Binder design against an anti-sigma factor antagonist

The binder covers a mostly helical surface of its target, an anti-sigma factor antagonist, where exposed hydrophobic side chains are bordered by arginines. The starting design is a 93-residue minibinder. All structures and outcomes here are computed, so each reported effect on binding is a computational prediction, not an experimental measurement.

Target sequence: MSIEHAEIHSSEGNLQGGEESVGGDVDVHHDPAPLTRHLRIHRDGGHLVLEFHGEIDVAAASEITPFLDSATGRPTPRVVIDLRPVEFFDCSGLRLLFRARRRVLAQGGTLHLVCTEPLTLRILRITGLAQVLPPSASVAEALSRPEAAGSVETG

Starting binder sequence: SKLTYEEIIELIQEEPEKVPYNILVLQFFPALRVAEIENPEEADYISRKFEALFGVDAKPTKEIYEFLKEVLEPYIDYIKNNPELQEFVEELQ

The predicted pose of the binder on its target:
Amino acid sequence: MSIEHAEIHSSEGNLQGGEESVGGDVDVHHDPAPLTRHLRIHRDGGHLVLEFHGEIDVAAASEITPFLDSATGRPTPRVVIDLRPVEFFDCSGLRLLFRARRRVLAQGGTLHLVCTEPLTLRILRITGLAQVLPPSASVAEALSRPEAAGSVETG
Amino acid sequence: SKLTYEEIIELIQEEPEKVPYNILVLQFFPALRVAEIENPEEADYISRKFEALFGVDAKPTKEIYEFLKEVLEPYIDYIKNNPELQEFVEELQ
């Protein structure tokens, strides 16, 4: 069984993808419209994937925060933050990552980070966040990591 | 209108509210990483306080500027002598 990227690969930029996910093995069809222009949320198995989009400045962070808090405030949350669609990432974005990690760890959950953009990877390295929240190249790669290796803290 | 990195380091110590806020907050995270290694209990305290102060409407207050000045004080030599951080800060302006 394979979820062929060709369907997602639709060059029309059509986001509906034609998925049917009720009881199936595939993404939720009828994925909801973006919650804001800076955030999409979908499920991948037992994880909630928060895709950040565009410029993550103060205003974007304010829009994202209530959804981030909802995702990370559950008992034993399983969250992926996907930064691949981010075009700009400053201290507001750093704060969101810091906040998400604190909240997930407080609830005994797991947090994975997906990031491929060289500038954003550089920010993560410079700030030291990459050591405590190591980025993966894809959601699939992130979910294949041992949870203890990527999200463990002693607190 | 651009500040040199040296001017930024001086302002952090004397008049932090004159440093662009995103640049000032950017210095906090590397300093926190050093503090986590050298004094984990203090690092936990300052990280919790940062989240409490920064999480309110994201508008900078005099209180958050004074907090960041105090936190950064022991790490001025570290951030001053961090060429990768300096380079990135200069690119942000």

At the start, the binder's second helix lies across target C91, L94, F98, T127 and G128. Its third helix reaches target R95, F98 and R99, and its sixth meets target L119, R122, I123, R125 and I126. All substitutions are in the binder. Each mutant is made from and compared with the parent, the best design so far, and its substitutions are kept only if it ranks better.

Mutant 1. L32E replaces a leucine in helix 2 that rests against target F98. The mutant ranks far worse than the parent. It cannot be placed reliably on the target, so its contacts are unknown. A carboxylate probably makes a poor neighbour for the F98 ring, since it would give up water without gaining a charged partner.

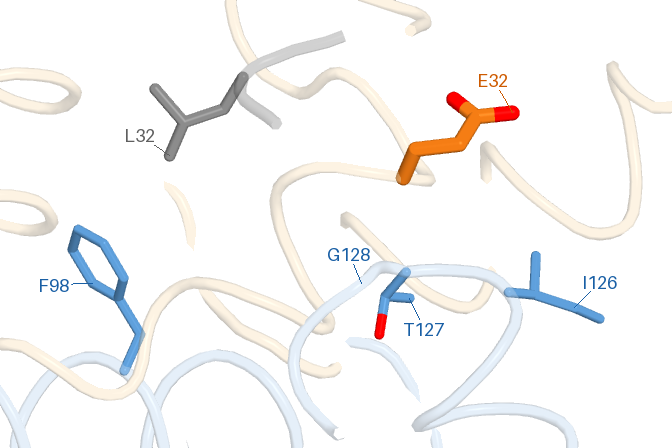
L32E near target F98, I126, T127 and G128, with the mutant laid onto the parent's pose; in the close-ups the old side chain is gray, the new one orange and target residues blue. Here and below, any dashes link polar atoms that lie close in one sampled model; the text counts only contacts that most of the models share.

Mutant 2. V56D changes a loop valine that has no consistent contact with the target. This ranks far better and becomes the parent. The aspartate only grazes target V58 and S62. Elsewhere, binder E36 gains a salt bridge with target R101, while binder S47 leaves target F98. Such light local contact hardly explains the gain, though an extra negative charge may suit this arginine-rich face.

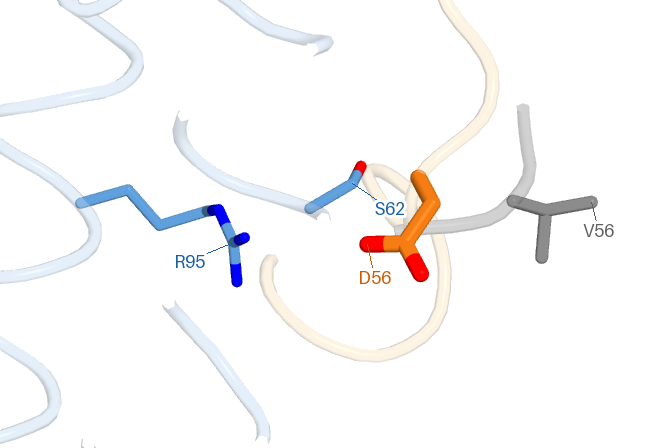
V56D with target S62 and R95, the old binder laid onto the new pose.

Mutant 3. V25I enlarges a helix 2 valine that sits against target C91. The result ranks worse. Isoleucine touches the same cysteine and finds no new partner, so the contacts do not account for the loss. There may simply be little room for another methylene group.

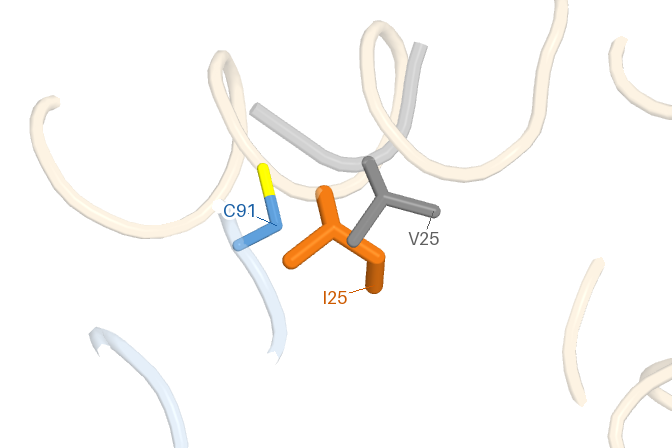
V25I beside target C91.

Mutant 4. L26W, F29Q, R33S and F88L come together. In helix 2, L26 brushes target C91, L94 and T127; F29 spreads over target C91, L94, R95, F98 and T127; and R33 meets target G128, close to the like charge of target R101. In helix 6, F88 nestles among target L119, R122, I123 and I126. The combination ranks far worse, and no dependable pose emerges. Losing both well-connected aromatic rings is a plausible cause, but no single substitution can be blamed.

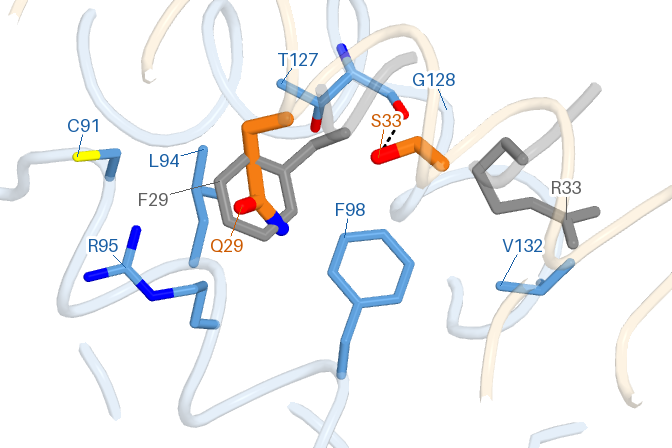
F29Q and R33S with target C91, L94, R95, F98, T127, G128 and V132.

Mutant 5. E84Y replaces a helix 6 glutamate that forms a salt bridge with target R125 and leans on target I126. With tyrosine, the design ranks far worse, and its placement becomes uncertain. The ring could in principle cover the isoleucine, but it cannot supply the charge, which suggests that the pairing with R125 matters.

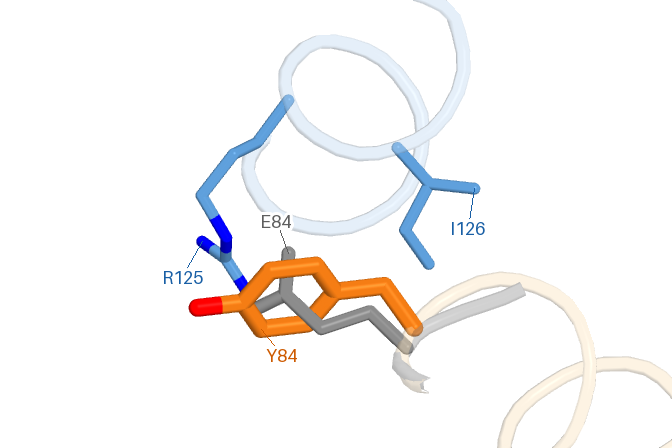
E84Y near target R125 and I126, with the mutant laid onto the parent's pose.

Mutant 6. F50L swaps out a helix 3 phenylalanine that lies against target R95. It ranks far worse, and the model settles on no trustworthy complex. Leucine keeps the hydrophobic character but lacks the flat aromatic face that can pair favorably with an arginine, which may be what this position needs.

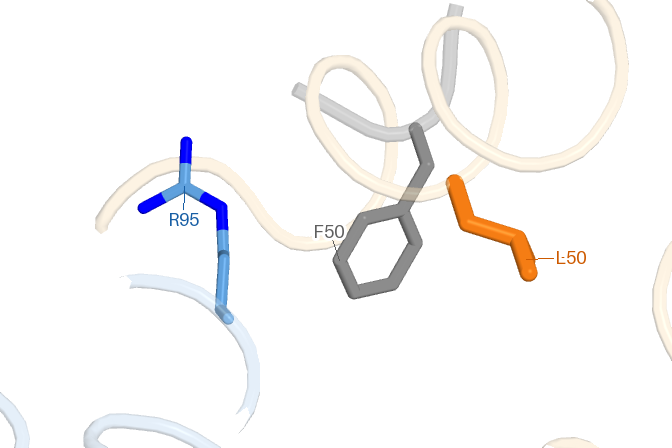
F50L beside target R95.

Mutant 7. D56H alters the loop aspartate that skims target V58 and S62. Histidine ranks worse. It keeps a faint touch on S62, but binder F29 loses contact with target R95, and the salt bridge from binder E36 to target R101 disappears. That bridge arrives with the aspartate and leaves with it, consistent with an indirect effect of position 56 on how the binder sits.

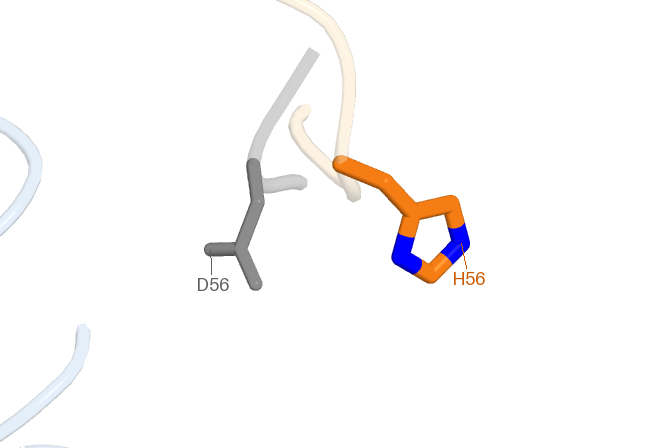
D56H, the old binder laid onto the new pose, with no target residue close enough to be drawn.

Mutant 8. F29V, V34I, D56L and E84D are combined. F29 covers the patch around target L94 and F98, V34 in helix 2 has no regular target partner, D56 lies lightly by target V58 and S62, and E84 pairs with target R125. The mutant ranks far worse and has no reliable pose. The smaller side chain at 29, the lost charge at 56 and the shorter acid at 84 could each contribute.

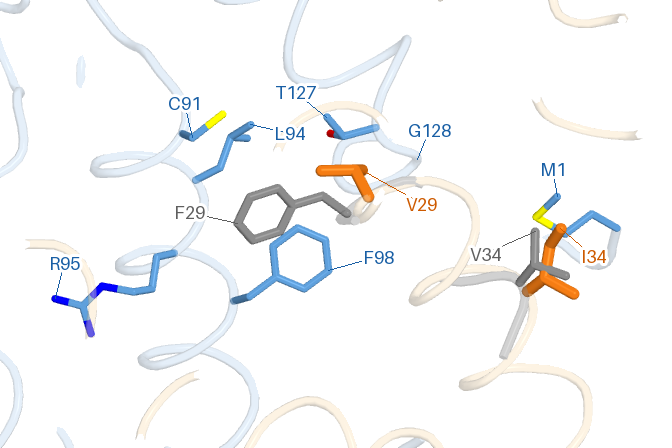
F29V and V34I with target residues including C91, L94, R95, F98 and T127, the mutant laid onto the parent's pose.

Mutant 9. E36K reverses the charge of the helix 2 glutamate that pairs with target R101. The reversal ranks far worse, leaving the binding mode unresolved. In the parent's pose, lysine would put a positive charge near the arginine, so attraction probably turns into repulsion.

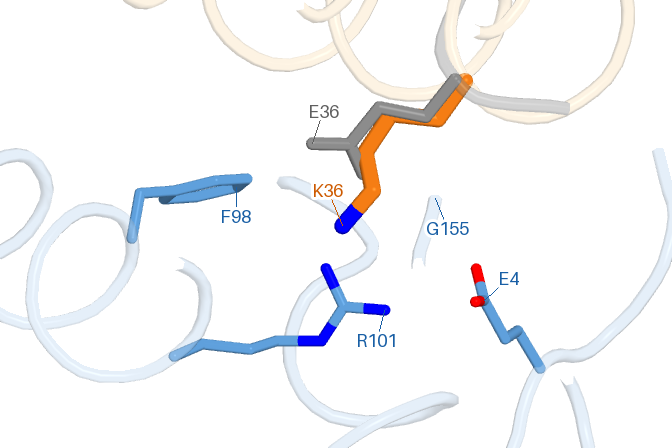
E36K near target F98 and R101, with the mutant laid onto the parent's pose.

Mutant 10. P30A replaces a proline within helix 2 that presses against target T127. The mutant ranks far better and takes over as parent. Alanine only brushes target I126 and T127, and binder F29 also loses its contact with T127. However, binder R33 now hydrogen-bonds to the backbone of target G128, and binder R48 reaches target R102. Alanine is small and restores the backbone NH that proline lacks, so it may let the helix settle more favorably.

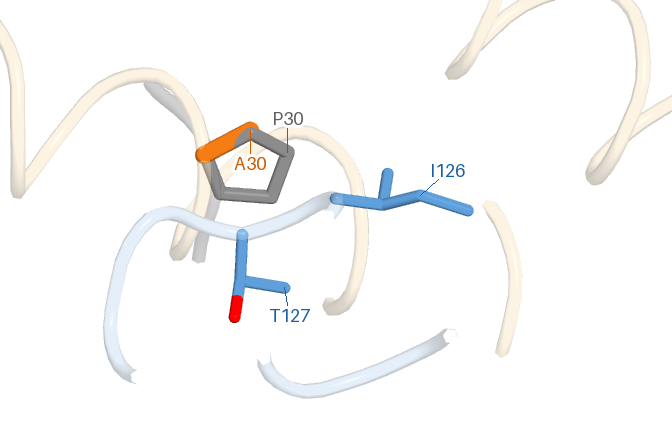
P30A beside target I126 and T127.

Mutant 11. L26A trims a helix 2 leucine that makes only glancing contact with target L94, I123 and T127. The trimmed design ranks far worse. Alanine has no consistent target contact, and the binder adopts a different pose. The leucine may fill space between those target residues or support the binder's own fold; either way, light contact does not make a residue dispensable.

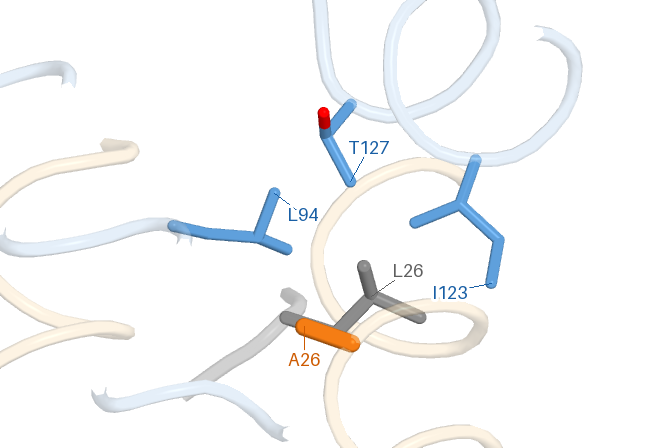
L26A with target L94, I123 and T127.

Mutant 12. V25M, F29L, R33K and E87T are made at once. V25 touches target C91, and F29 touches target L94, R95 and F98. R33 lies along target F98, G128 and V132, bonding to the G128 backbone, while E87 in helix 6 just reaches target R122. Together they rank far worse, with no credible placement. The causes cannot be separated, although this is another poor result for a mutant lacking the ring at 29.

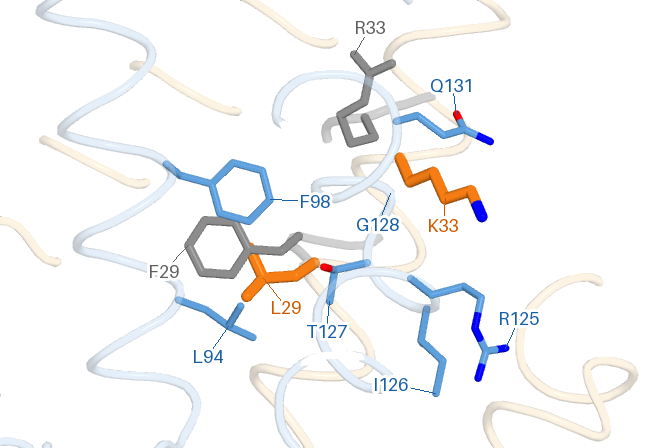
R33K and F29L with target residues including L94, F98, T127 and G128.

Mutant 13. F50N puts a small polar residue in place of the ring against target R95. This ranks far worse. Asparagine hardly reaches the arginine. Binder Y21 gains a hydrogen bond to target R95 and binder E51 a salt bridge with target R102, but E51 no longer lies against R95, and the R33 hydrogen bond and R48 contact gained with P30A are lost. The new polar contacts apparently do not make up for the ring.

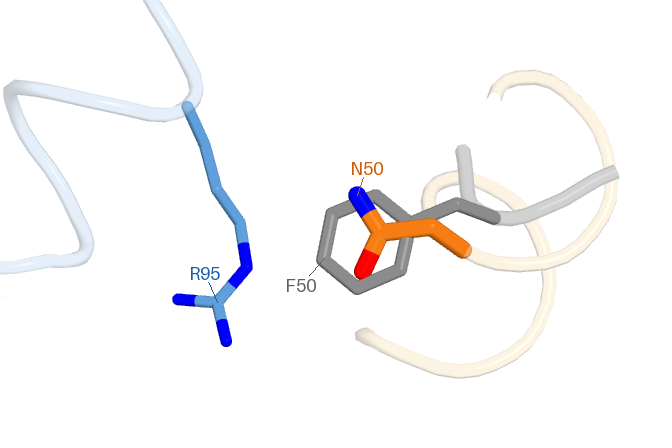
F50N beside target R95.

Mutant 14. F50V places a short, branched side chain at the same contact with target R95. Valine also ranks far worse. It has no lasting contact with the target, and the pose shifts, drawing binder R33 away from target F98 and R101 and loosening binder E51 from R95. With leucine, asparagine and valine all falling short, the size and aromatic face of phenylalanine seem to count for more than hydrophobicity alone.

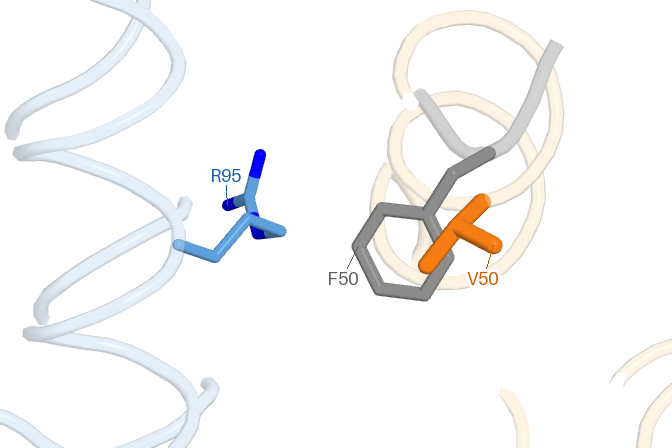
F50V beside target R95.

Mutant 15. A30L enlarges the alanine that lightly touches target I126 and T127. Leucine ranks worse. It makes fuller contact with T127, but binder R48 loses its snug contact with target R102 while staying near that like charge, and binder E51 no longer lies against target R99. Proline and leucine both press on T127 and both trail alanine, suggesting that this spot favors a small side chain.

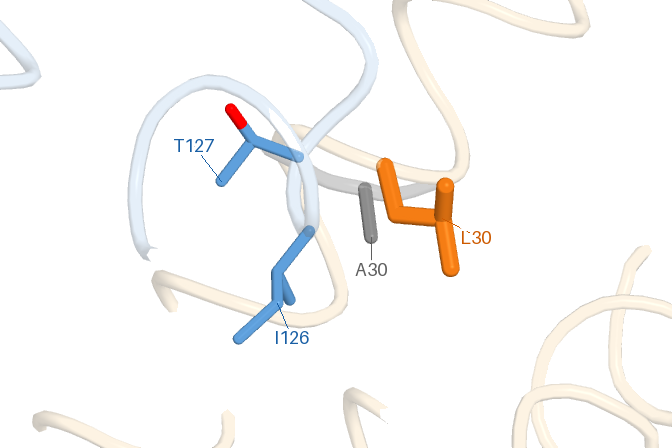
A30L beside target I126 and T127.

Mutant 16. N22H, R33N, E87M and F88L are applied together. N22 in helix 2 grazes target C91, R33 spans target F98, G128 and V132, E87 skims target R122, and F88 sits among target L119, R122, I123 and I126. The set ranks far worse. H22 and M87 make only faint contacts. N33 meets target T127 and G128 but loses F98, V132 and the hydrogen bond, and L88 no longer reaches L119. Binder L92 picks up L119 and F29 regains T127, yet binder L32 leaves F98, the E36 salt bridge breaks, and binder E51 loosens from target R99. Thinner coverage of F98 may be responsible, though no substitution is isolated.

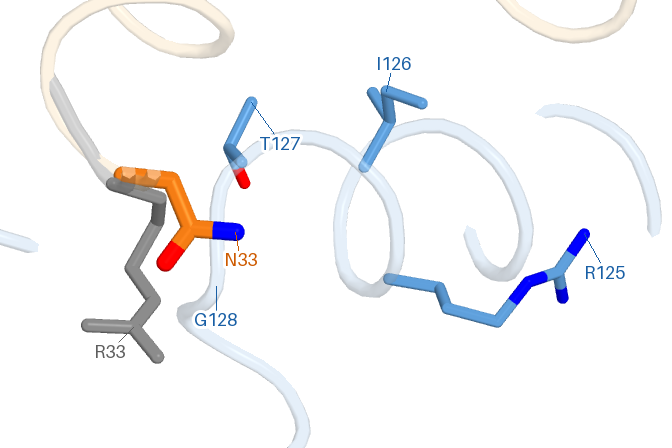
R33N with target R125, I126, T127 and G128, the old binder laid onto the new pose.

Mutant 17. L3M, R33M, I37K and A58G form one set. L3, in a loop, has no consistent target contact. R33 bonds to target G128 but sits near the positive charge of target R101. I37 in helix 2 touches E153 and T154 at the target's C-terminus, and the binder's loop residue A58 brushes target V58. The mutant ranks better and becomes the parent. M33 gives up the hydrogen bond but lies against target F98, T127, G128 and V132, and K37 hydrogen-bonds to target Q131. G58 skims target V58, S62 and R95, M3 stays clear, and binder Y21 and N22 close onto target C91. Methionine plausibly keeps arginine's reach without the repulsion, but the credit belongs to the whole set.

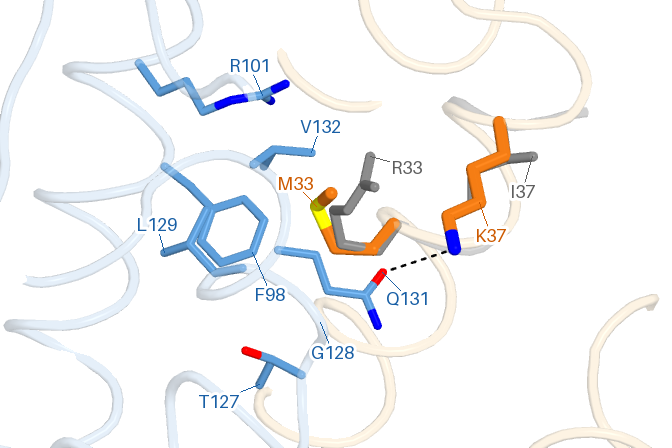
R33M and I37K with target residues including F98, R101, T127, G128, Q131 and V132.

Mutant 18. R48E, E51Y, F54Y and D56N alter helix 3 and the following loop. R48 rests against target R102, E51 forms salt bridges with target R95 and R99, F54 lies on R95, and D56 grazes target S62. This mutant ranks far worse. E48 and binder D44 both form salt bridges with R102, and both tyrosines touch R95, but the bridges from position 51 are gone and N56 has no regular contact. The new pairs at R102 may not compensate for the acids lost at 51 and 56, though the individual effects are unknown.

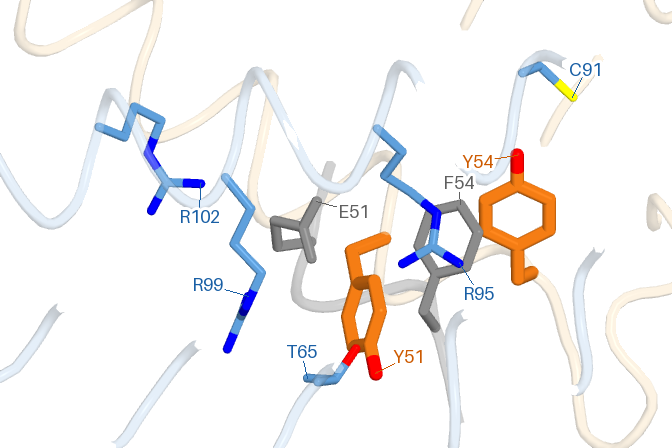
E51Y and F54Y with target residues including R95, R99 and R102.

The best design overall is mutant 17, which carries V56D, P30A, L3M, R33M, I37K and A58G. It ranks far better than the start, and its interface is predicted with confidence.

Final binder sequence: SKMTYEEIIELIQEEPEKVPYNILVLQFFAALMVAEKENPEEADYISRKFEALFGDDGKPTKEIYEFLKEVLEPYIDYIKNNPELQEFVEELQ

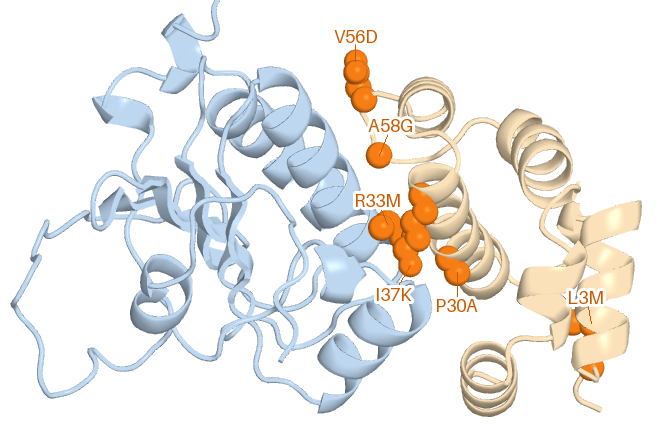
The final complex, with the target pale blue, the binder pale orange and the side chains that differ from the start as orange spheres.

For this target, the predictions favor a hydrophobic centre with acids placed at the surrounding arginines. Binder V25, L26, F29, L32 and M33 provide nonpolar cover from target C91 and L94 across F98 to V132, and F88 fills the patch at target L119, I123 and I126. Evidence for F29, M33 and F88 comes only from combined substitutions. Target R95 favors an aromatic ring at binder position 50. Glutamates at 36 and 84 pair with target R101 and R125, and single substitutions support both. Those at 51 and 91 pair with target R95, R99 and R122 but are not tested alone. Position 30 favors alanine, and position 56 favors aspartate despite its slight contact.

The predictions disfavor a charge at 32, lysine at 36, tyrosine at 84, extra bulk at 25 or 30, proline at 30, and trimming L26 or F50. They also show that new salt bridges can appear in a mutant that ranks far worse, so each gained contact needs weighing against what is lost elsewhere.